The target is an ABM domain-containing protein from Alteromonadales.

Target sequence: MITVLFRWDIKPQYEQAFKEGWSEIIHRNIEKYGALGSRLHKTHDNQWISYSQWSSEQHYKNAQNCQDKHEQARIKMVTAIQKSYEPIIMVPMLDHLLASETSIPQLLP

Starting nanobody, numbered sequentially along the chain: QVQLVESGGALVQPGGSLRLSCAASGFISKIKFMRWYRQAPGKEREWVAGMLRDSGSTSYEDSVKGRFTISRDDARNTVYLQMNSLKPEDTAVYYCNVLRSNEYWGQGTQVTVSS

Backbone model:
């Protein structure tokens, strides 16, 4: 298992488009390319950071180099980006994260 | 470093057409995304259109869909914005923008749509 850290500076007026495109990419990666899930974060100074887990570095590379890049999702994300930082690939050395066992409550309509 | 020079801005009547050009030079081999923005007087700069460098896939702001077309000529390192059915609300300074790791901006070209 590896983790990949991505960071972006995002135009505030396009945050919704960014979240939608990012989510579509993540769902594809989980479904087709051995991604183990991801979490997207926003800092108070409007930097956006994702923490993504992958079965292996090869699974990550396959997703990055695939022919079906999910172009409409990619363009939604890129529309919002002011700056894209180099990804950081990491290997977990110790892991004390707790899994959530609670279902997310349904929000009222 | 990337340098961008826009051209083609003009005064045009409502319903008219105009093609903007953006010539790119410098370290352009790693450009990921090409975009057009516009800024009307007293307003914030807004995104108009974008194109992914690798696939050519495009997207447009809702008010310009079906009227504006972003395209490119890789041999000339030039990005275009074809603007058809122009309206007075399209009056703005139009800016070319590219994304590598950072954004790079052109100086802008004025488009005025007026009777």
């Amino acid at each position: 298992m590896i983790t990949v850290l991505f960071r972006w500076d995002i135009k505030p007026q396009y945050e919704q488009a960014f979240k939608e495109g990012w989510s579509e990419i993540i769902h594809r990666n989980i479904e087709k390319y051995g991604a183990l899930g991801s979490r997207l974060h926003k800092t108070h100074d409007n930097q956006w950071i994702s923490y993504s887990q992958w079965s292996s570095e090869q699974h990550y590379k396959n997703a990055q180099n695939c022919q079906d890049k999910h172009e409409q999702a990619r363009i939604k994300m890129v529309t919002a980006i002011q700056k894209s930082y180099e990804p950081i690939i990491m290997v977990p050395m110790l892991d004390h994260l707790l899994a959530s066992e609670t279902s997310i409550p349904q929000l009222l309509p | 470093q990337v340098q961008l020079v826009e051209s083609g801005g003009a005064l045009v009547q409502p319903g008219g057409s105009l093609r903007l050009s953006c010539a790119a030079s410098g370290f352009i081999s790693k450009i990921k995304f090409m975009r057009w923005y516009r800024q009307a007087p007293g307003k914030e700069r807004e995104w108009v259109a974008g194109m992914l460098r690798d696939s050519g896939s495009t997207s447009y702001e809702d008010s310009v869909k079906g009227r504006f077309t972003i395209s490119r000529d890789d041999a000339r390192n030039t990005v275009y914005l074809q603007m058809n059915s122009l309206k007075p609300e399209d009056t703005a300074v139009y800016y070319c923008n590219v994304l590598r790791s950072n954004e790079y901006w052109g100086q802008g070209t004025q488009v005025t749509v007026s009777s």

All structures and binding effects described here come from computational prediction, not from laboratory measurement.

Q: What does R35I, in the binder's CDR1, do to the starting design?

A: Predicted affinity decreases. R35 hydrogen-bonds to the backbone of target V78 and I81, despite lying near the positive K11. Isoleucine cannot make those bonds, which may be why the mutant has no reliable placement. The starting design remains the reference.

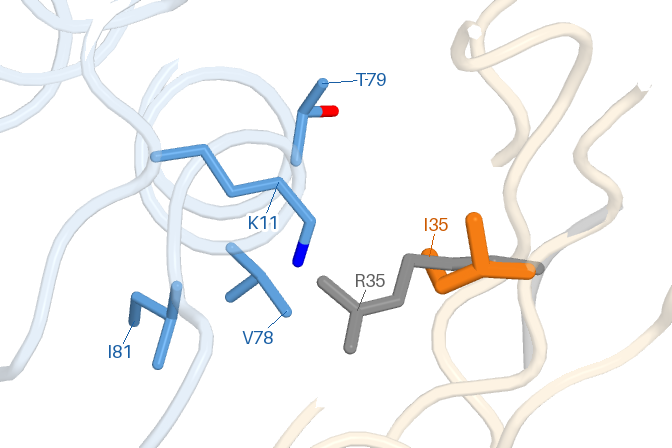
R35I overlaid on the earlier pose near target K11, V78, T79 and I81, with the old side chain gray, the new one orange and target residues blue. These views use one predicted model apiece and draw its polar contacts as dashes; the text counts only contacts that most of the models share.

Q: What about R100L, in CDR3?

A: The modelled interaction gets stronger, and this mutant becomes the reference. Neither arginine nor leucine touches the target consistently here, so the contacts do not explain the gain.

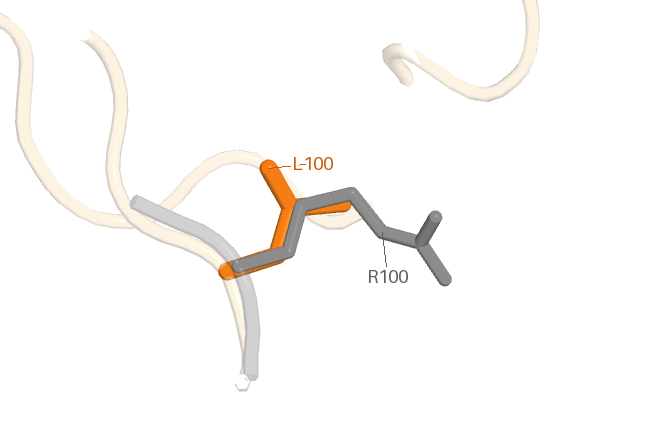
R100L, with no target residue close enough to draw.

Q: How does K30R in CDR1 fare together with L100D, S101T and E103D in CDR3?

A: The mutant is a far poorer predicted binder and is dropped. In the reference, binder K30 and L100 have no lasting contacts, S101 pairs its backbone with target S84, and E103 forms a salt bridge with K11 and a backbone bond with Q82. The mutant finds no dependable pose, and no single change can be blamed.

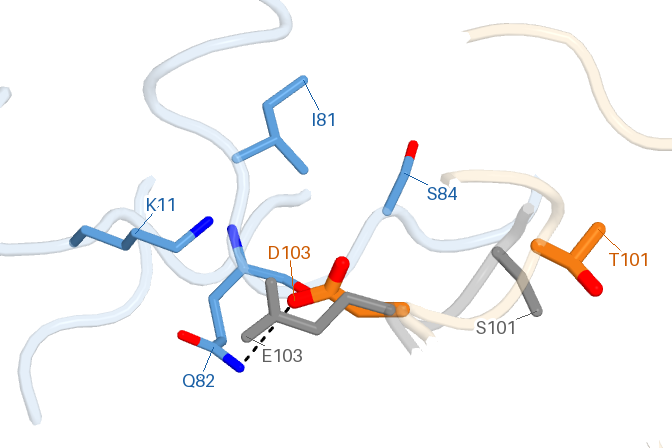
E103D and S101T beside target K11, I81, Q82 and S84.

Q: What follows from S55T, in CDR2?

A: It is predicted to be harmless but no help, so the reference stands. Serine's hydrogen bond to target E71 gives way to packing by threonine. Binder F33 gains contact with I75, while binder D54 loses both a salt bridge to K69 and an unfavorable closeness to E71. These shifts may cancel out.

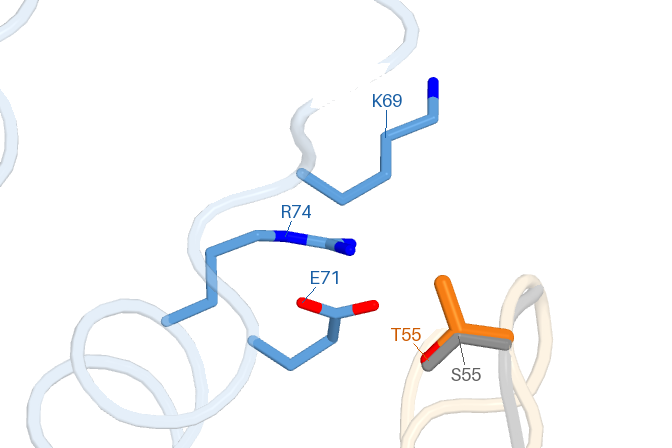
S55T near target K69, E71 and R74.

Q: And L52S, also in CDR2?

A: This is predicted to diminish binding sharply, and is not kept. Leucine lies against E71, R74 and I75 on a target helix. With serine the complex becomes uncertain, perhaps because nothing in this design replaces the lost bulk.

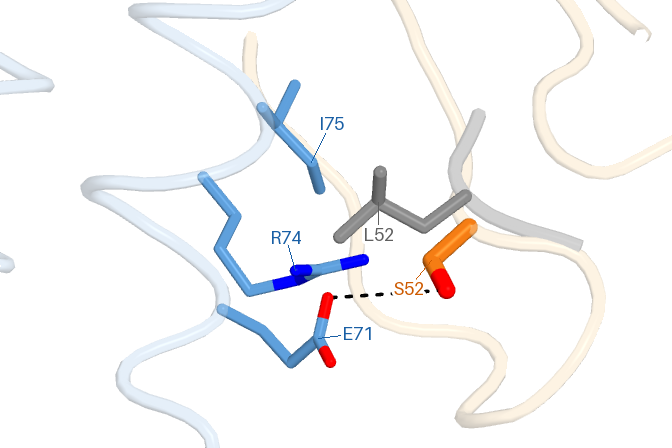
L52S facing target E71, R74 and I75.

Q: What happens with F33V and R35Y in CDR1, plus L99F and E103R in CDR3?

A: Predicted affinity decreases greatly, leaving the reference in place. The mutant, which cannot be placed reliably, alters F33's packing on target V78 and T79, R35's bonds to the target backbone, and L99's packing on I81. It also puts a positive charge where E103 paired with target K11. Repulsion is plausible, though the changes cannot be separated.

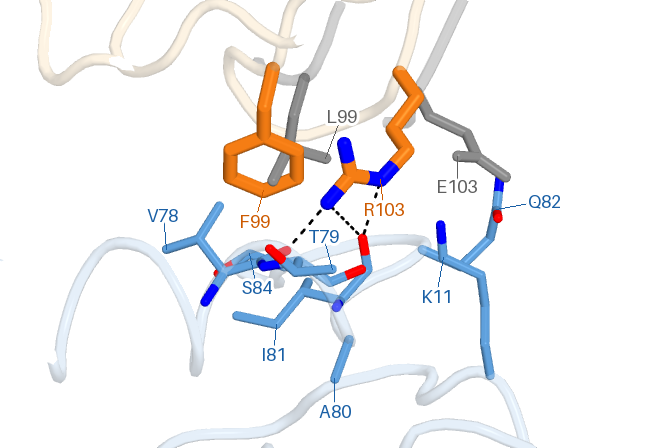
E103R and L99F with target K11, V78, I81, Q82 and their neighbors.

Q: How does S55H, in CDR2, compare with the reference?

A: The modelled interaction gets much weaker, and serine stays. Its small hydroxyl group bonds to target E71. Histidine yields no trustworthy pose, suggesting that a ring is too large here.

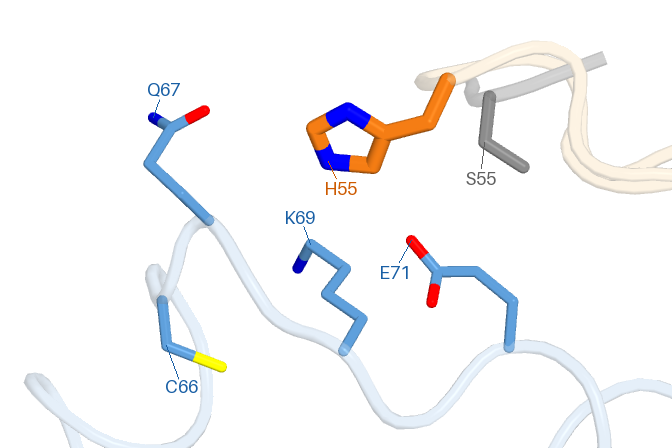
S55H near target C66, Q67, K69 and E71.

Q: What comes of combining F33Y, R35M, L52S and S101G across the three CDRs?

A: The mutant is a far better predicted binder and becomes the reference. Where F33 touched target V78 and T79, tyrosine lies along E71, R74, I75 and V78 and hydrogen-bonds to E71. M35 trades arginine's backbone bonds for packing on I75, V78 and T79, and removes a positive charge near K11. S52 hydrogen-bonds to E71, and G101 keeps the backbone bond to S84.

Elsewhere, binder Y37 gains a bond to the backbone of target T79, and binder T58 and S59 bond to Q72. Binder D54 loses its salt bridges to K69 and R74, along with its closeness to E71. The credit belongs to the whole set. L52S alone was predicted to be very harmful, so tyrosine may now cover the surface that leucine vacated.

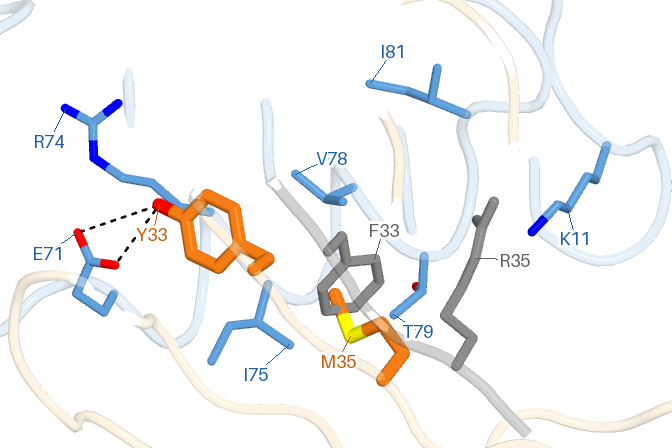
F33Y and R35M with target K11, E71, R74, I75, V78, T79 and I81.

Q: What is the effect of G50T, S52R and T58N in CDR2, with G101W in CDR3?

A: The set is predicted to be very harmful and is discarded. Binder G50 only grazes target I75, S52 bonds to E71, and T58 and G101 use their backbones to bond to Q72 and S84. Added bulk may crowd the interface, but without a credible pose the cause stays open.

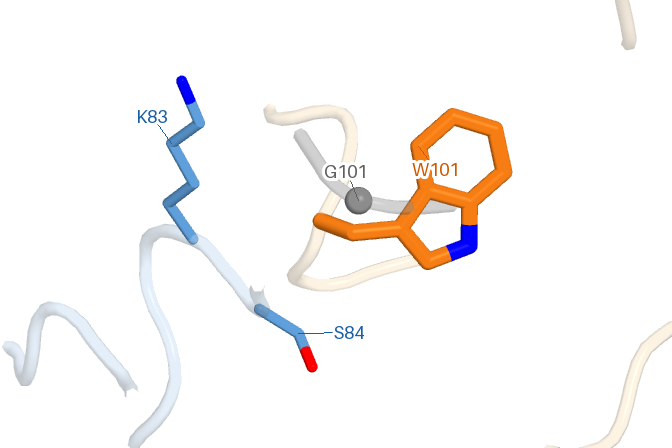
G101W overlaid on the earlier pose near target K83 and S84.

Q: What does S52T, in CDR2, do?

A: Predicted affinity decreases, so serine is retained. Threonine packs on target E71 and I75, but the hydrogen bonds to E71 from both this position and binder Y33 disappear. The extra methyl group probably disturbs their alignment.

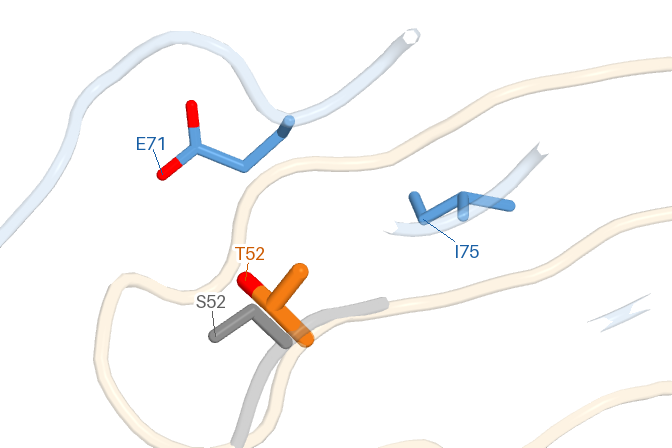
S52T beside target E71 and I75.

Q: How about K32G in CDR1, S59R in CDR2, and N102G and E103P in CDR3?

A: Together they are predicted to diminish binding greatly, and none is kept. Binder K32 has no regular contact, but S59 bonds to target Q72 and touches I75, N102 rests on K83, and E103 pairs with K11. The mutant has no clear binding position. Proline removes both a charge and a backbone hydrogen-bond donor, though any of the changes could contribute.

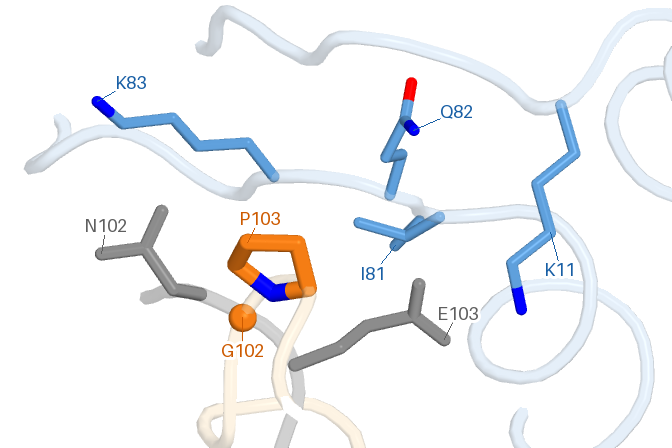
E103P and N102G overlaid on the earlier pose near target K11, I81, Q82 and K83.

Q: What does E103L, in CDR3, do by itself?

A: The modelled interaction gets far weaker, and glutamate stays. Leucine might mimic its packing on target Q82, but cannot form the salt bridge to K11. The pose is no longer reliable, which points to that charge pair as an anchor.

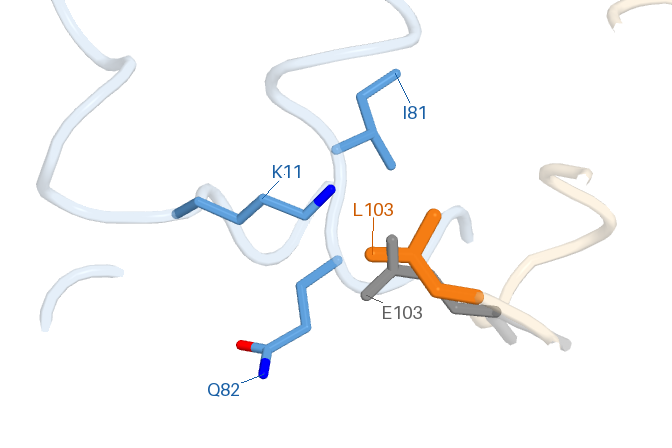
E103L overlaid on the earlier pose near target K11, I81 and Q82.

Q: And Y33D, in CDR1?

A: This mutant is a much poorer predicted binder and is set aside, with no convincing pose. Tyrosine bonds to target E71 and covers the helix through R74, I75 and V78. Aspartate is likely too short to cover that surface, and may repel E71.

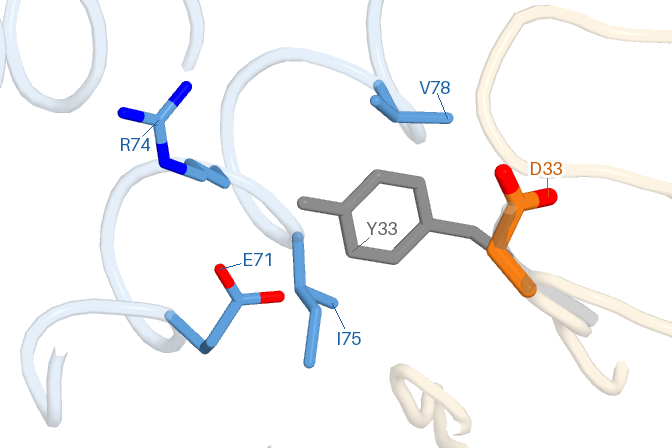
Y33D overlaid on the earlier pose near target E71, R74, I75 and V78.

Q: What does S55T, in CDR2, do in the current reference?

A: It is predicted to boost binding, and the mutant becomes the reference. Serine now only brushes target E71, whereas threonine both packs against it and hydrogen-bonds to it. The same change made no difference earlier, so its value seems to depend on the surrounding residues.

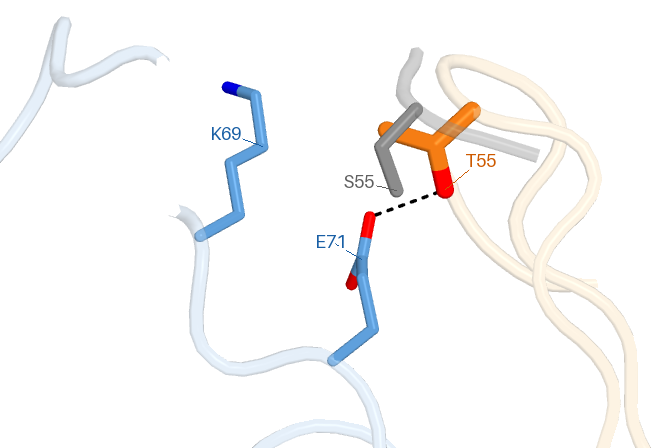
S55T near target K69 and E71.

Q: How does S52F, in CDR2, turn out?

A: Predicted affinity decreases steeply, so serine stays. Phenylalanine packs on target E71, R74 and I75, and binder W47 gains contact with I75. However, serine's bond to E71 is gone, and binder Y33 loses its hold on E71 and I75. The two rings appear to compete for the same surface.

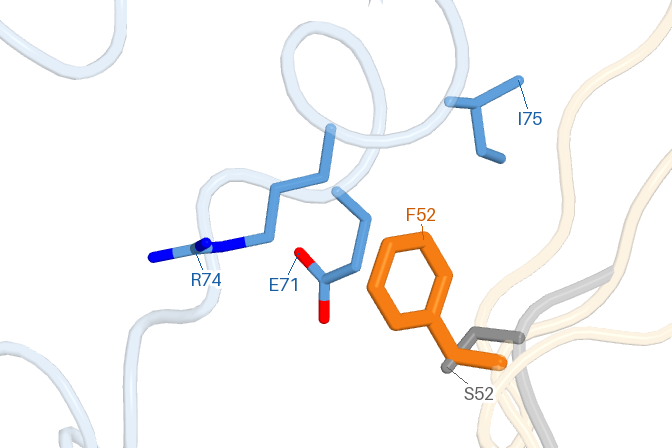
S52F against target E71, R74 and I75.

Q: What results from G101R, in CDR3?

A: The modelled interaction is about as strong as before, and the reference is unchanged. Both residues bond to target S84 through the backbone, which probably explains the tolerance for such a different side chain.

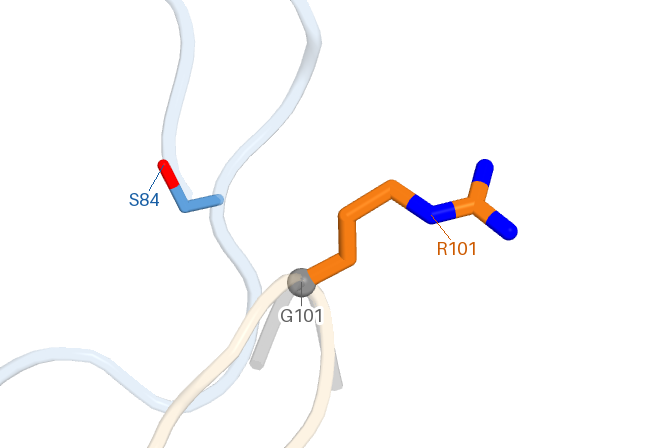
G101R beside target S84.

Q: What does E103D, in CDR3, do on its own?

A: It is predicted to be harmful and is not adopted. Aspartate keeps the salt bridge to target K11 and the packing on Q82. It even adds a backbone bond to Q82, while the backbone of binder R45 bonds to target Q13. These contacts do not explain the decline, though the shorter side chain may strain the fit.

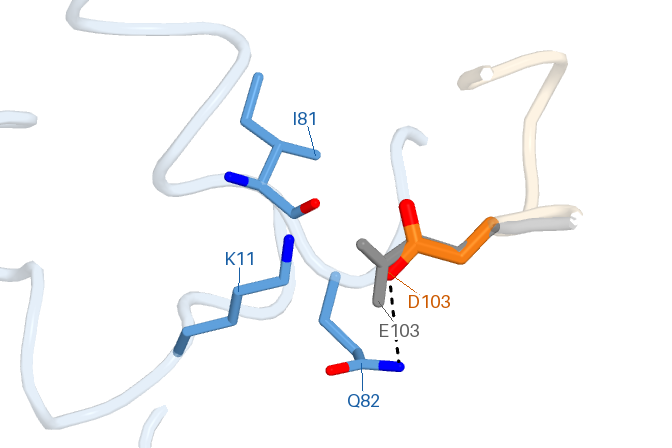
E103D with target K11, I81 and Q82.

The best design carries F33Y, R35M, L52S, S55T, R100L and S101G. It is a far better predicted binder than the start, with moderate confidence in its modelled interface.

Final sequence: QVQLVESGGALVQPGGSLRLSCAASGFISKIKYMMWYRQAPGKEREWVAGMSRDTGSTSYEDSVKGRFTISRDDARNTVYLQMNSLKPEDTAVYYCNVLLGNEYWGQGTQVTVSS

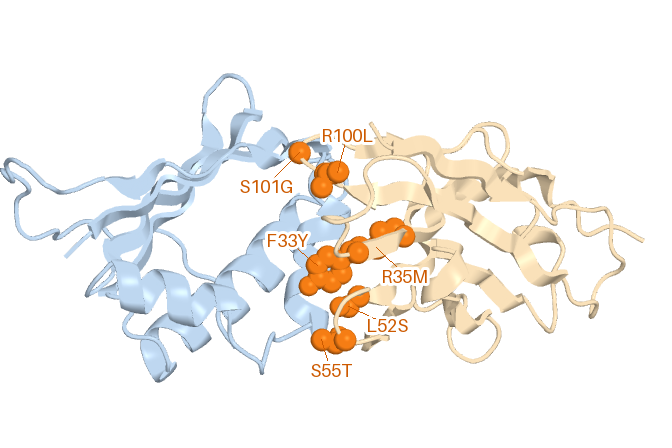
The final complex, with the target pale blue, the binder pale orange and side chains that differ from the start as orange spheres.

The predictions favor a binder that covers the target helix from E71 to T79. Tyrosine at binder position 33 and methionine at 35 cover its nonpolar surface, while Y33, S52 and T55 offer hydroxyl groups to target E71. Binder T58 and S59 bond to Q72, and framework Y37 and W47 hold K11, Y14 and T79. In CDR3, L99 packs on V78 and I81, and glutamate is preferred at 103, opposite K11. Position 101 bonds to S84 through its backbone and accepts glycine or arginine, while leucine is favored over arginine at 100 for no evident reason.

The predictions argue against aspartate at 33, isoleucine in place of R35, a bulky ring at 55, and shortening or neutralizing E103. With Y33 present, they favor serine over larger side chains at 52, but shrinking L52 without the accompanying changes is best avoided.